Side-chain changes in a minibinder against a DUF5615 protein

The target was a DUF5615 domain-containing protein from Caulobacteraceae.

Target sequence: MKFLVDAQLPPSLAQWLRGKGHEADHVISVAALDAPDAVIWDLAIQNDYVIVTKDRDFVEWARSRRPRARIVWVRLGNMRREVLEARMDQAWPELERALASLVSVIEVGR

Starting binder sequence: QIDITIDIDDDGNFDWERIGREAVRQLEEQLGVEVEEVVDVRREEDGRIEVWVRIKYISVLLYLLPQ

The predicted pose of the binder on its target:
Amino acid sequence: MKFLVDAQLPPSLAQWLRGKGHEADHVISVAALDAPDAVIWDLAIQNDYVIVTKDRDFVEWARSRRPRARIVWVRLGNMRREVLEARMDQAWPELERALASLVSVIEVGR
Amino acid sequence: QIDITIDIDDDGNFDWERIGREAVRQLEEQLGVEVEEVVDVRREEDGRIEVWVRIKYISVLLYLLPQ
Repeated sequence: MKFLVDAQLPPSLAQWLRGKGHEADHVISVAALDAPDAVIWDLAIQNDYVIVTKDRDFVEWARSRRPRARIVWVRLGNMRREVLEARMDQAWPELERALASLVSVIEVGR
Repeated sequence: QIDITIDIDDDGNFDWERIGREAVRQLEEQLGVEVEEVVDVRREEDGRIEVWVRIKYISVLLYLLPQ
């Protein structure tokens, strides 16, 4: 799978996803860091990205828009990169299985 | 998308409890996970049914098509 990590998440999360055996880009490498959400959405549709984001606006768009991108919605709050990666590791087996089943929106955290 | 067959009752209403139970059953079977709860069930304007389901570390959104 190919992931697009949104500006509010660290670039190291894209590296983490690559370590899991996937393609991943942070938005800074394919657009401007301040790119509007609409540009990020269009990039994801055109390039078959799964959007990894903290922004619930993408989740609402995935519910209402067609065609739609798949969304990984990170609701883990503010935390250091190491803690973020540890929480993502904890969720990864379930997250990867859900993505393989073509589930469109996945929330990580509580 | 996970495909789930949903019956409509004699009044043309959806049985939301049965929809939730069937969504959970199919998700557990297809993903090999244990569901903790159904968070939300709602009907979209286009007639699709959306079910939010919590698993231990994630929640997922399922789309269901009524029969």

Nothing here rests on measurement; every structure and every outcome was a prediction.

1. The first round put lysine in place of Leu61, in the binder's third strand, and predicted affinity fell. The leucine had rested against the target's Arg63 and Val105 while pairing its backbone with Val105. The lysine variant could not be placed reliably, so the explanation was an inference: a positive charge probably suited neither the greasy valine nor the arginine. The starting design remained the running best.

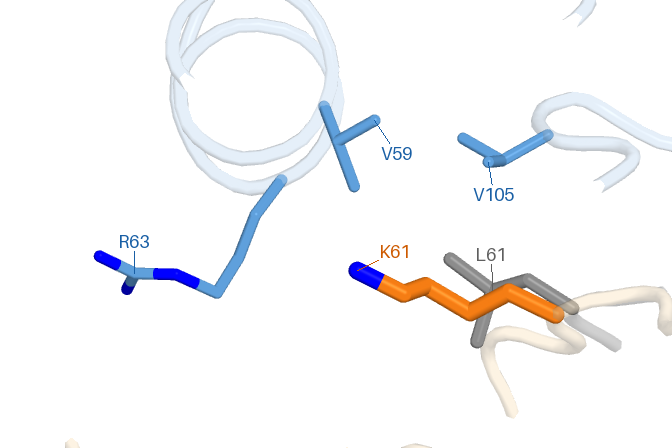
Lysine in place of binder Leu61, with the old side chain gray, the new one orange, and target Val59, Arg63 and Val105 blue. The close-ups each come from a single predicted structure, whose polar contacts are dashed; only those that persist from model to model count as bonds in the text.

2. With glutamate in place of Leu31 in the first helix and phenylalanine in place of Ser59 in the third strand, the binder was less likely to bind, by the model. Leu31 had touched the target's Ala98 and made a backbone hydrogen bond to Arg97, and Ser59 had paired backbones with target Glu107. No dependable structure emerged to show which change was responsible, and both were dropped.

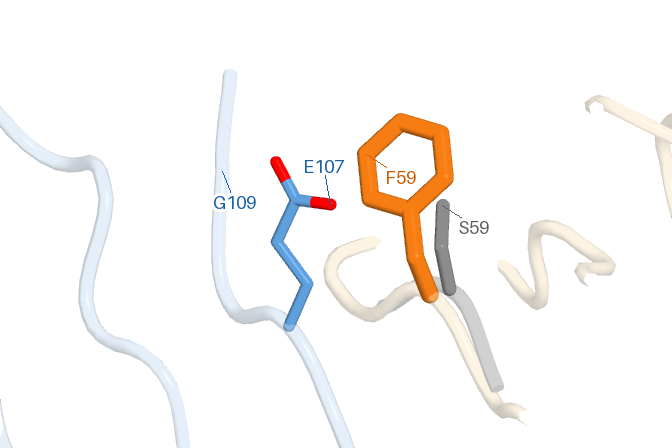
Phenylalanine in place of binder Ser59, with target Glu107 and Gly109.

3. Serine in place of Tyr57, in the loop before the binder's third strand, was predicted to destabilize the complex. The tyrosine had lain against Gln90, Ala91 and Glu94 on a target helix, with a backbone hydrogen bond to Glu94. Serine was presumably too small to cover that surface, although the variant's position on the target was uncertain.

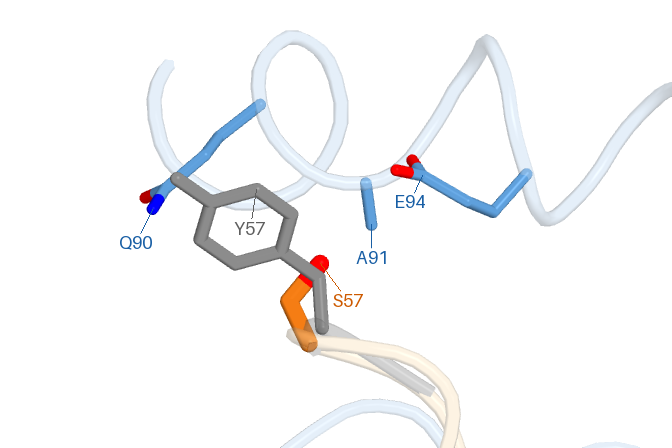
Serine in place of binder Tyr57, with target Gln90, Ala91 and Glu94.

4. Lysine in place of the same Tyr57 lowered predicted affinity too. Lysine offered length and a charge opposite to the target's Glu94, yet the model found no convincing arrangement for it. Together with the serine result, this suggested that the target helix favored a broad aromatic ring. The tyrosine stayed.

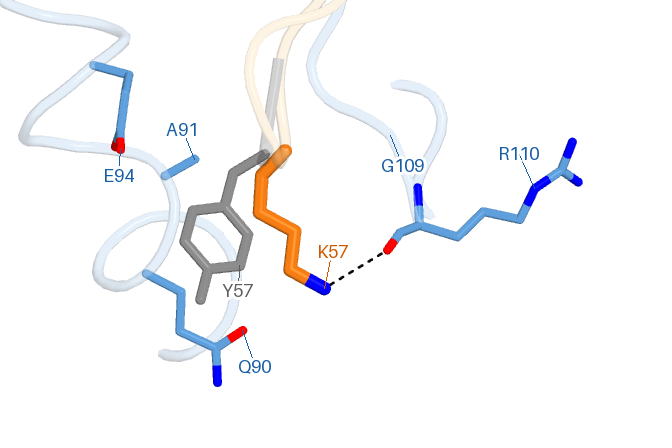
Lysine in place of binder Tyr57, with target Gln90, Ala91, Glu94, Gly109 and Arg110.

5. Next came glutamate in place of Arg48 in the second strand and isoleucine in place of Val60 in the third, and predicted affinity rose. Arg48 had held a positive charge near the target's Arg66 and Arg68; glutamate turned that likely repulsion into salt bridges. Ile60 met target Val103 and Ile106, as valine had. The binder's Gln1 and Ile2 also reached target Leu102 and Ser101, while its Tyr57 let go of Glu94. Charge reversal was the more obvious explanation, but it was not tested alone. Both changes entered the running best.

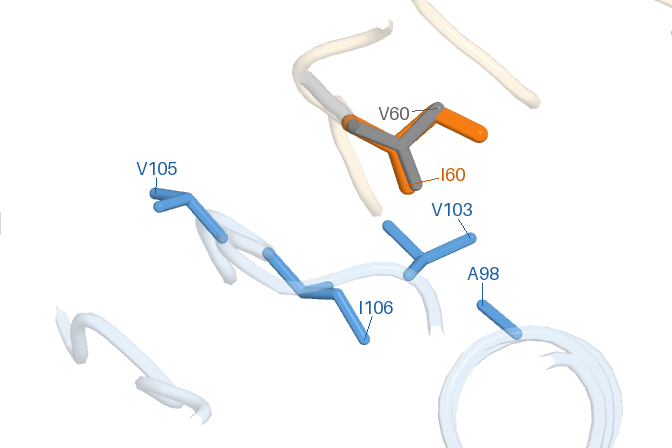
Isoleucine in place of binder Val60, with target Ala98, Val103, Val105 and Ile106.

6. Isoleucine in place of Tyr57, with asparagine in place of Ile58, made the design far less likely to bind, by the model. Tyr57 had covered the target's Gln90 and Ala91, and Ile58, in the binder's third strand, had nestled among target Glu94, Leu95 and Ile106. The new complex was too uncertain to interpret, but a polar amide in that largely greasy site plausibly compounded the loss of the ring.

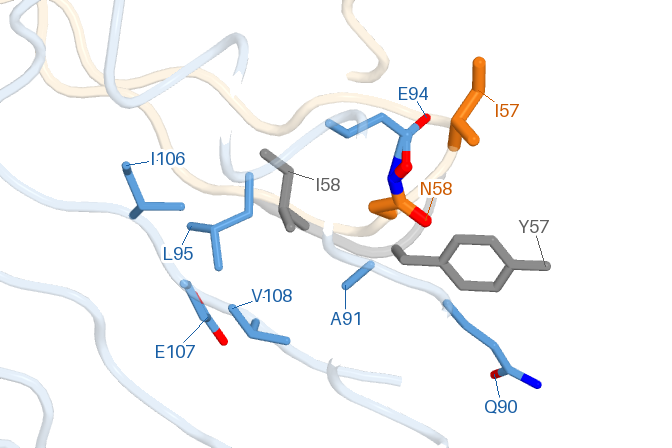
Asparagine in place of binder Ile58 and isoleucine in place of Tyr57, with target residues including Gln90, Glu94, Leu95 and Ile106.

7. This round put valine in place of Tyr57 and aspartate in place of Ser59, and predicted affinity fell sharply. The ring that had met the target's Gln90 and Ala91 was gone, and an acid now occupied the position that had paired with target Glu107. Lost packing and charge repulsion were both reasonable suspects, with no trustworthy structure to confirm either.

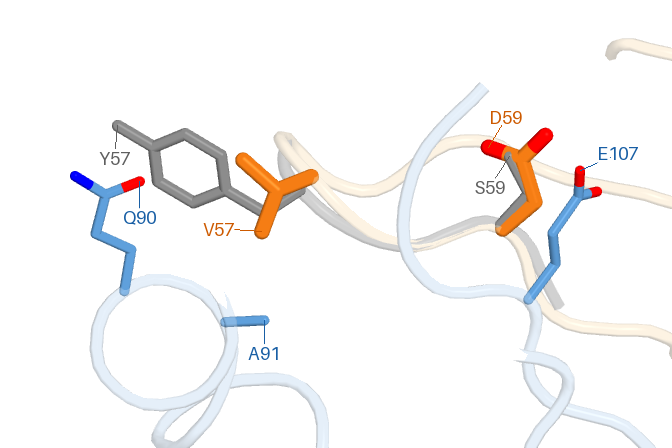
Valine in place of binder Tyr57 and aspartate in place of Ser59, with target Gln90, Ala91 and Glu107.

8. Aspartate in place of Leu31 and threonine in place of Tyr63 were predicted to destabilize the complex severely. Leu31 had leaned on the target's Arg97 and Ala98. Tyr63, in the binder's third strand, had lain against target Arg68 and hydrogen-bonded to it and to the backbone of Ala62. The shorter, polar replacements probably could not supply that packing, though the model gave no clear placement. Neither was kept.

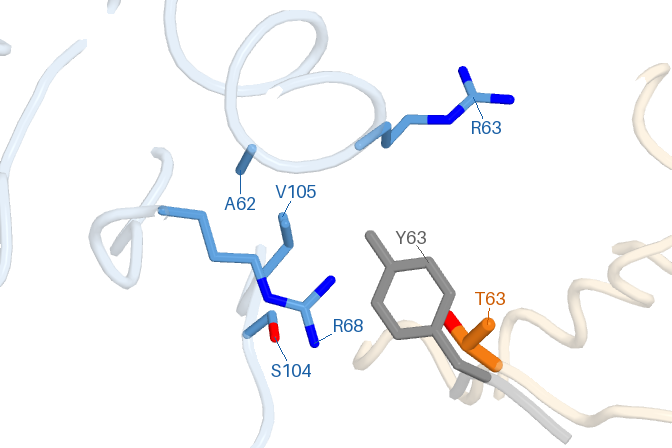
Threonine in place of binder Tyr63, with target Ala62, Arg63, Arg68, Ser104 and Val105.

9. With leucine in place of Ile55, in the loop before the third strand, predicted affinity rose. Isoleucine had only grazed the target's Glu94, whereas leucine settled against it. The binder's Lys56 and Tyr57 gained backbone hydrogen bonds to that glutamate, and Tyr57 rested on it again. Moving the side chain's branch one carbon outward apparently let the whole loop sit better. The change was carried forward.

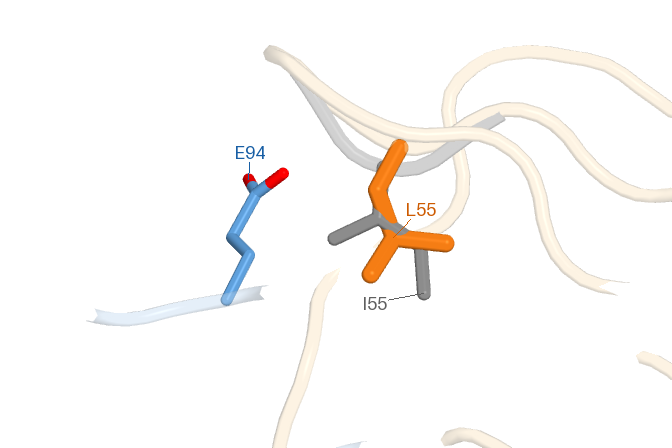
Leucine in place of binder Ile55, with target Glu94.

10. Aspartate in place of Arg42 in the first strand and arginine in place of Trp52 in the second left predicted affinity about the same. The aspartate removed a positive charge near the target's Arg63 but found no lasting partner. Arg52 traded tryptophan's contact with target Val105 for a salt bridge to Glu107, while approaching the like charge of target Arg75. Gains and losses may have cancelled, and the running best stood.

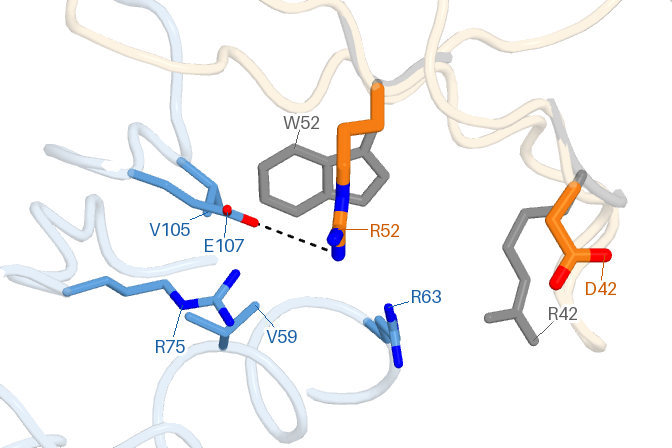
Arginine in place of binder Trp52 and aspartate in place of Arg42, with target Val59, Arg63, Arg75, Val105 and Glu107.

11. Phenylalanine in place of Leu62, in the third strand, left the design about as likely to bind, by the model. Leucine had made no consistent contact with the target. The ring reached target Val103, and the binder's Leu61 and Tyr63 picked up contacts with target Ser104. The added contacts brought no evident benefit, and Leu62 was retained.

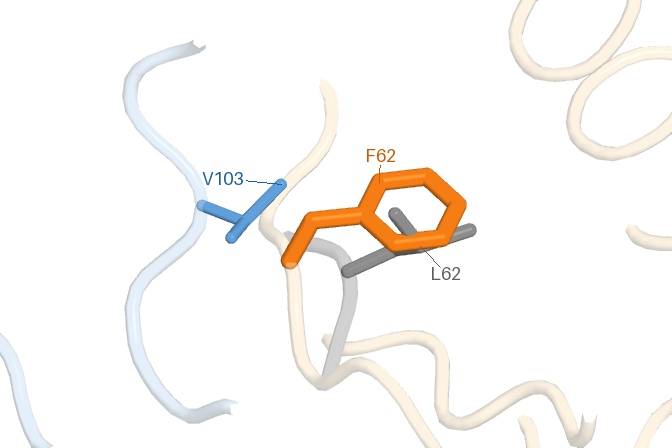
Phenylalanine in place of binder Leu62, with target Val103.

12. Tyrosine in place of Lys56 in the loop, together with isoleucine in place of Leu61, was predicted to stabilize the complex. Position 56 kept its backbone hydrogen bond to the target's Glu94. Ile61 kept the backbone pairing and packing with target Val105 but no longer touched Arg63. Nearby, binder Ile60 shifted from target Ile106 to Ala98, and binder Tyr63 took over from Trp52 against Val105. Isoleucine's preference for strands may have helped, though this round could not separate the changes. Both joined the running best.

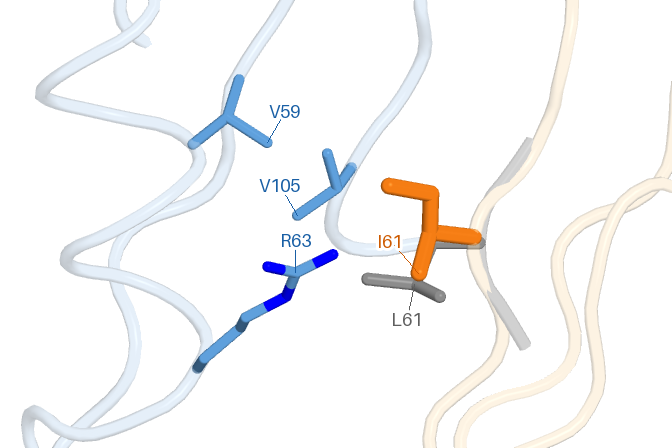
Isoleucine in place of binder Leu61, with target Val59, Arg63 and Val105.

13. Leucine in place of Ile61, combined with phenylalanine in place of Leu62, lowered predicted affinity. Leu61 regained the target's Arg63 and added backbone pairing with Ser104, while Phe62 met target Val103. Elsewhere, binder Ile2 and Leu31 lost hydrogen bonds to target Ser101 and Arg97, and binder Ile58 came away from Leu95. Since Phe62 had been neutral earlier, suspicion fell mainly on the loss of isoleucine.

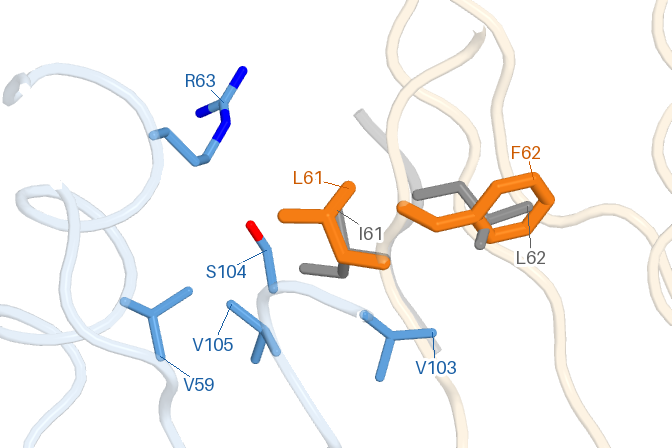
Leucine in place of binder Ile61 and phenylalanine in place of Leu62, with target Val59, Arg63, Val103, Ser104 and Val105.

14. Two loop changes, phenylalanine in place of Val33 and valine in place of Tyr57, made the binder much less likely to bind, by the model. Phe33 lay on the target's Arg97 and Ala98, where valine had merely brushed Arg97. Val57 still touched the target helix but lost backbone pairing with Gly109, and binder Ile58 and Ile60 slipped off target Leu95 and Ala98. Earlier rounds pointed to the missing tyrosine, without clearing Phe33. Both changes were discarded.

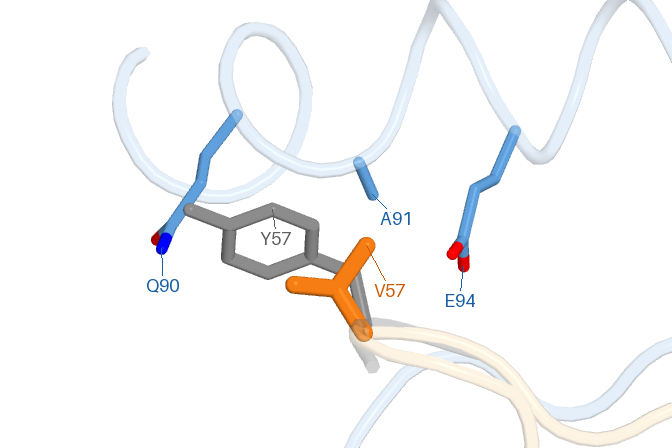
Valine in place of binder Tyr57, with target Gln90, Ala91 and Glu94.

15. The next round put lysine in place of Trp16, in the first helix, and lysine back in place of Tyr56, and predicted affinity rose. Neither residue at position 16 held a contact with the target, and position 56 made the same backbone hydrogen bond to target Glu94 as before, so the contacts did not explain the gain. This variant became the running best.

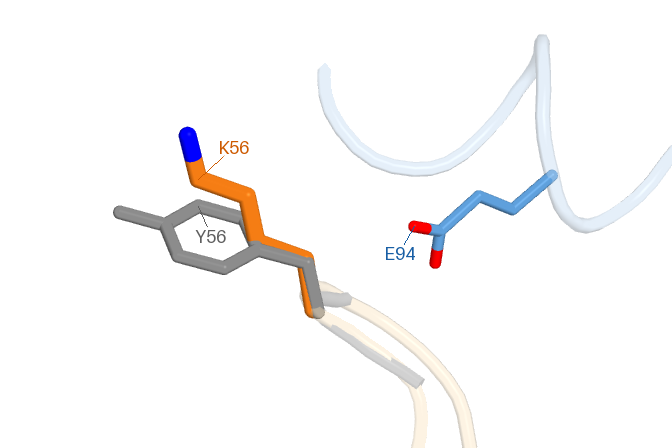
Lysine in place of binder Tyr56, with target Glu94.

16. Methionine in place of Ile61 was predicted to destabilize the complex. Like leucine, it reached the target's Arg63 as well as Val105 and added backbone pairing with Ser104. Once again, binder Ile2 lost its hydrogen bond to target Ser101, and binder Ile58 parted from Leu95. A flexible, unbranched side chain seemed to hold the strand less favorably, despite its extra local contacts.

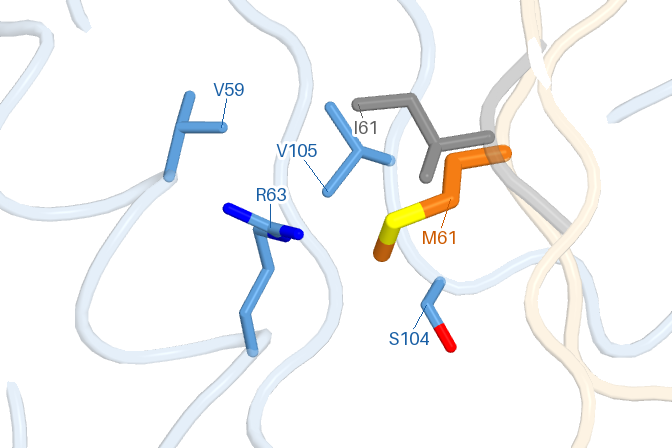
Methionine in place of binder Ile61, with target Val59, Arg63, Ser104 and Val105.

17. With asparagine in place of Ile61, the design was less likely to bind, by the model. Backbone pairing and packing with the target's Val105 both survived, so the contacts alone gave no reason. A polar amide was probably a poorer neighbor for valine, and a poorer strand former, than isoleucine. Ile61 stayed in the running best.

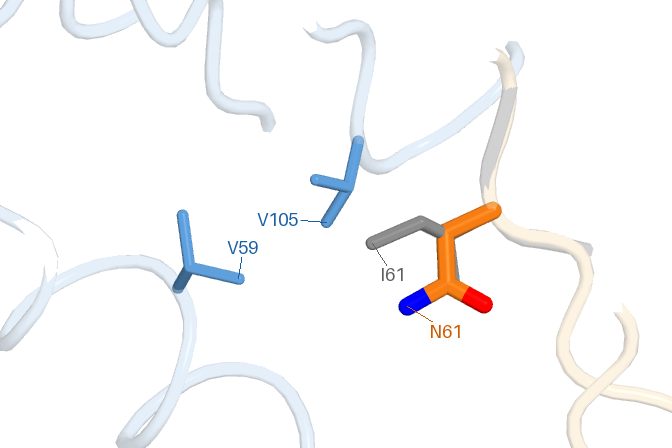
Asparagine in place of binder Ile61, with target Val59 and Val105.

18. Valine in place of Tyr57 and phenylalanine in place of Ser59 sent predicted affinity steeply down. Val57 lost the tyrosine's contact with target Gln90 and its backbone pairing with Gly109. Phe59 kept serine's contacts with target Glu107 and added Arg110, but between the changed positions, binder Ile58 lost target Leu95 and Val108. The new ring apparently could not make up for the disturbed packing, and may have contributed to it.

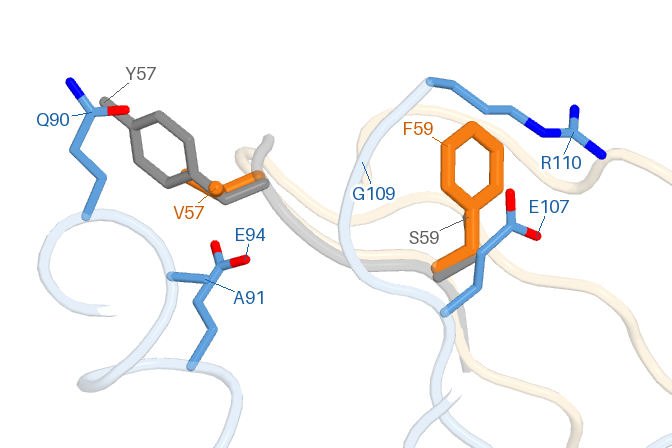
Valine in place of binder Tyr57 and phenylalanine in place of Ser59, with target residues including Gln90, Glu94, Glu107 and Arg110.

19. Leucine in place of Glu50 in the second strand and leucine in place of Ile58 in the third were predicted to destabilize the complex greatly. Glu50's salt bridge to the target's Arg63 vanished, and Leu50 offered no stable contact in return. Leu58 still met target Glu94, Leu95 and Ile106 but missed Val108. The lost charge pair, the altered shape or both could have been responsible, and neither change was kept.

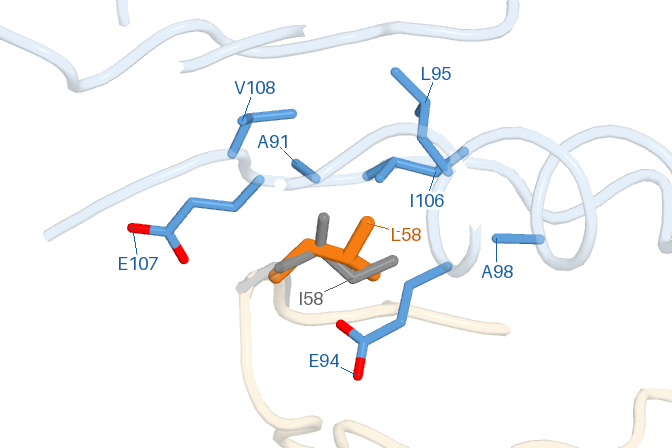
Leucine in place of binder Ile58, with target residues including Glu94, Leu95, Ile106 and Val108.

The best variant overall came from round 15, with a predicted affinity far above that of the start. It carried lysine in place of Trp16, glutamate in place of Arg48, leucine in place of Ile55, and isoleucine in place of both Val60 and Leu61.

Final binder sequence: QIDITIDIDDDGNFDKERIGREAVRQLEEQLGVEVEEVVDVRREEDGEIEVWVRLKYISIILYLLPQ

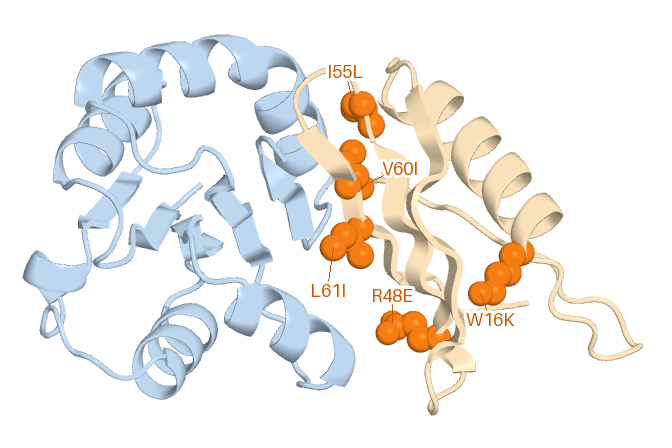
The whole final complex, with the target pale blue, the binder pale orange, and side chains that differ from the start as orange spheres.

Against this target, the predictions favored a binder strand that paired its backbone with the target's, running from binder Tyr57 through Ser59 to Ile61 opposite target Gly109, Glu107 and Val105. Hydrophobic side chains branched close to the backbone suited that strand: Ile58 against target Leu95, Ile106 and Val108, Ile60 against target Ala98 and Val103, and Ile61 against target Val105. The evidence was firmest at position 61, since positions 58 and 60 never changed alone.

In the preceding binder loop, the predictions favored Leu55 against target Glu94 and a tyrosine at 57 across target Gln90, Ala91 and Glu94. Facing the target's Arg63, Arg66 and Arg68, they favored designs with glutamates at binder positions 48 and 50 and a tyrosine at 63. The best design also kept binder Leu31 against target Ala98. Support for positions 31, 48, 50 and 63 came only from paired changes.

The changes to avoid, by the model, were trading the binder's Tyr57 for a nonaromatic residue and putting a charged, polar or flexible side chain at 61. Less certainly, the same applied to a polar residue at 58, a bulky or acidic one at 59, and a positive charge at 48. Extra contacts alone did not ensure higher predicted affinity, particularly when binder Ile58 lost its hold on target Leu95.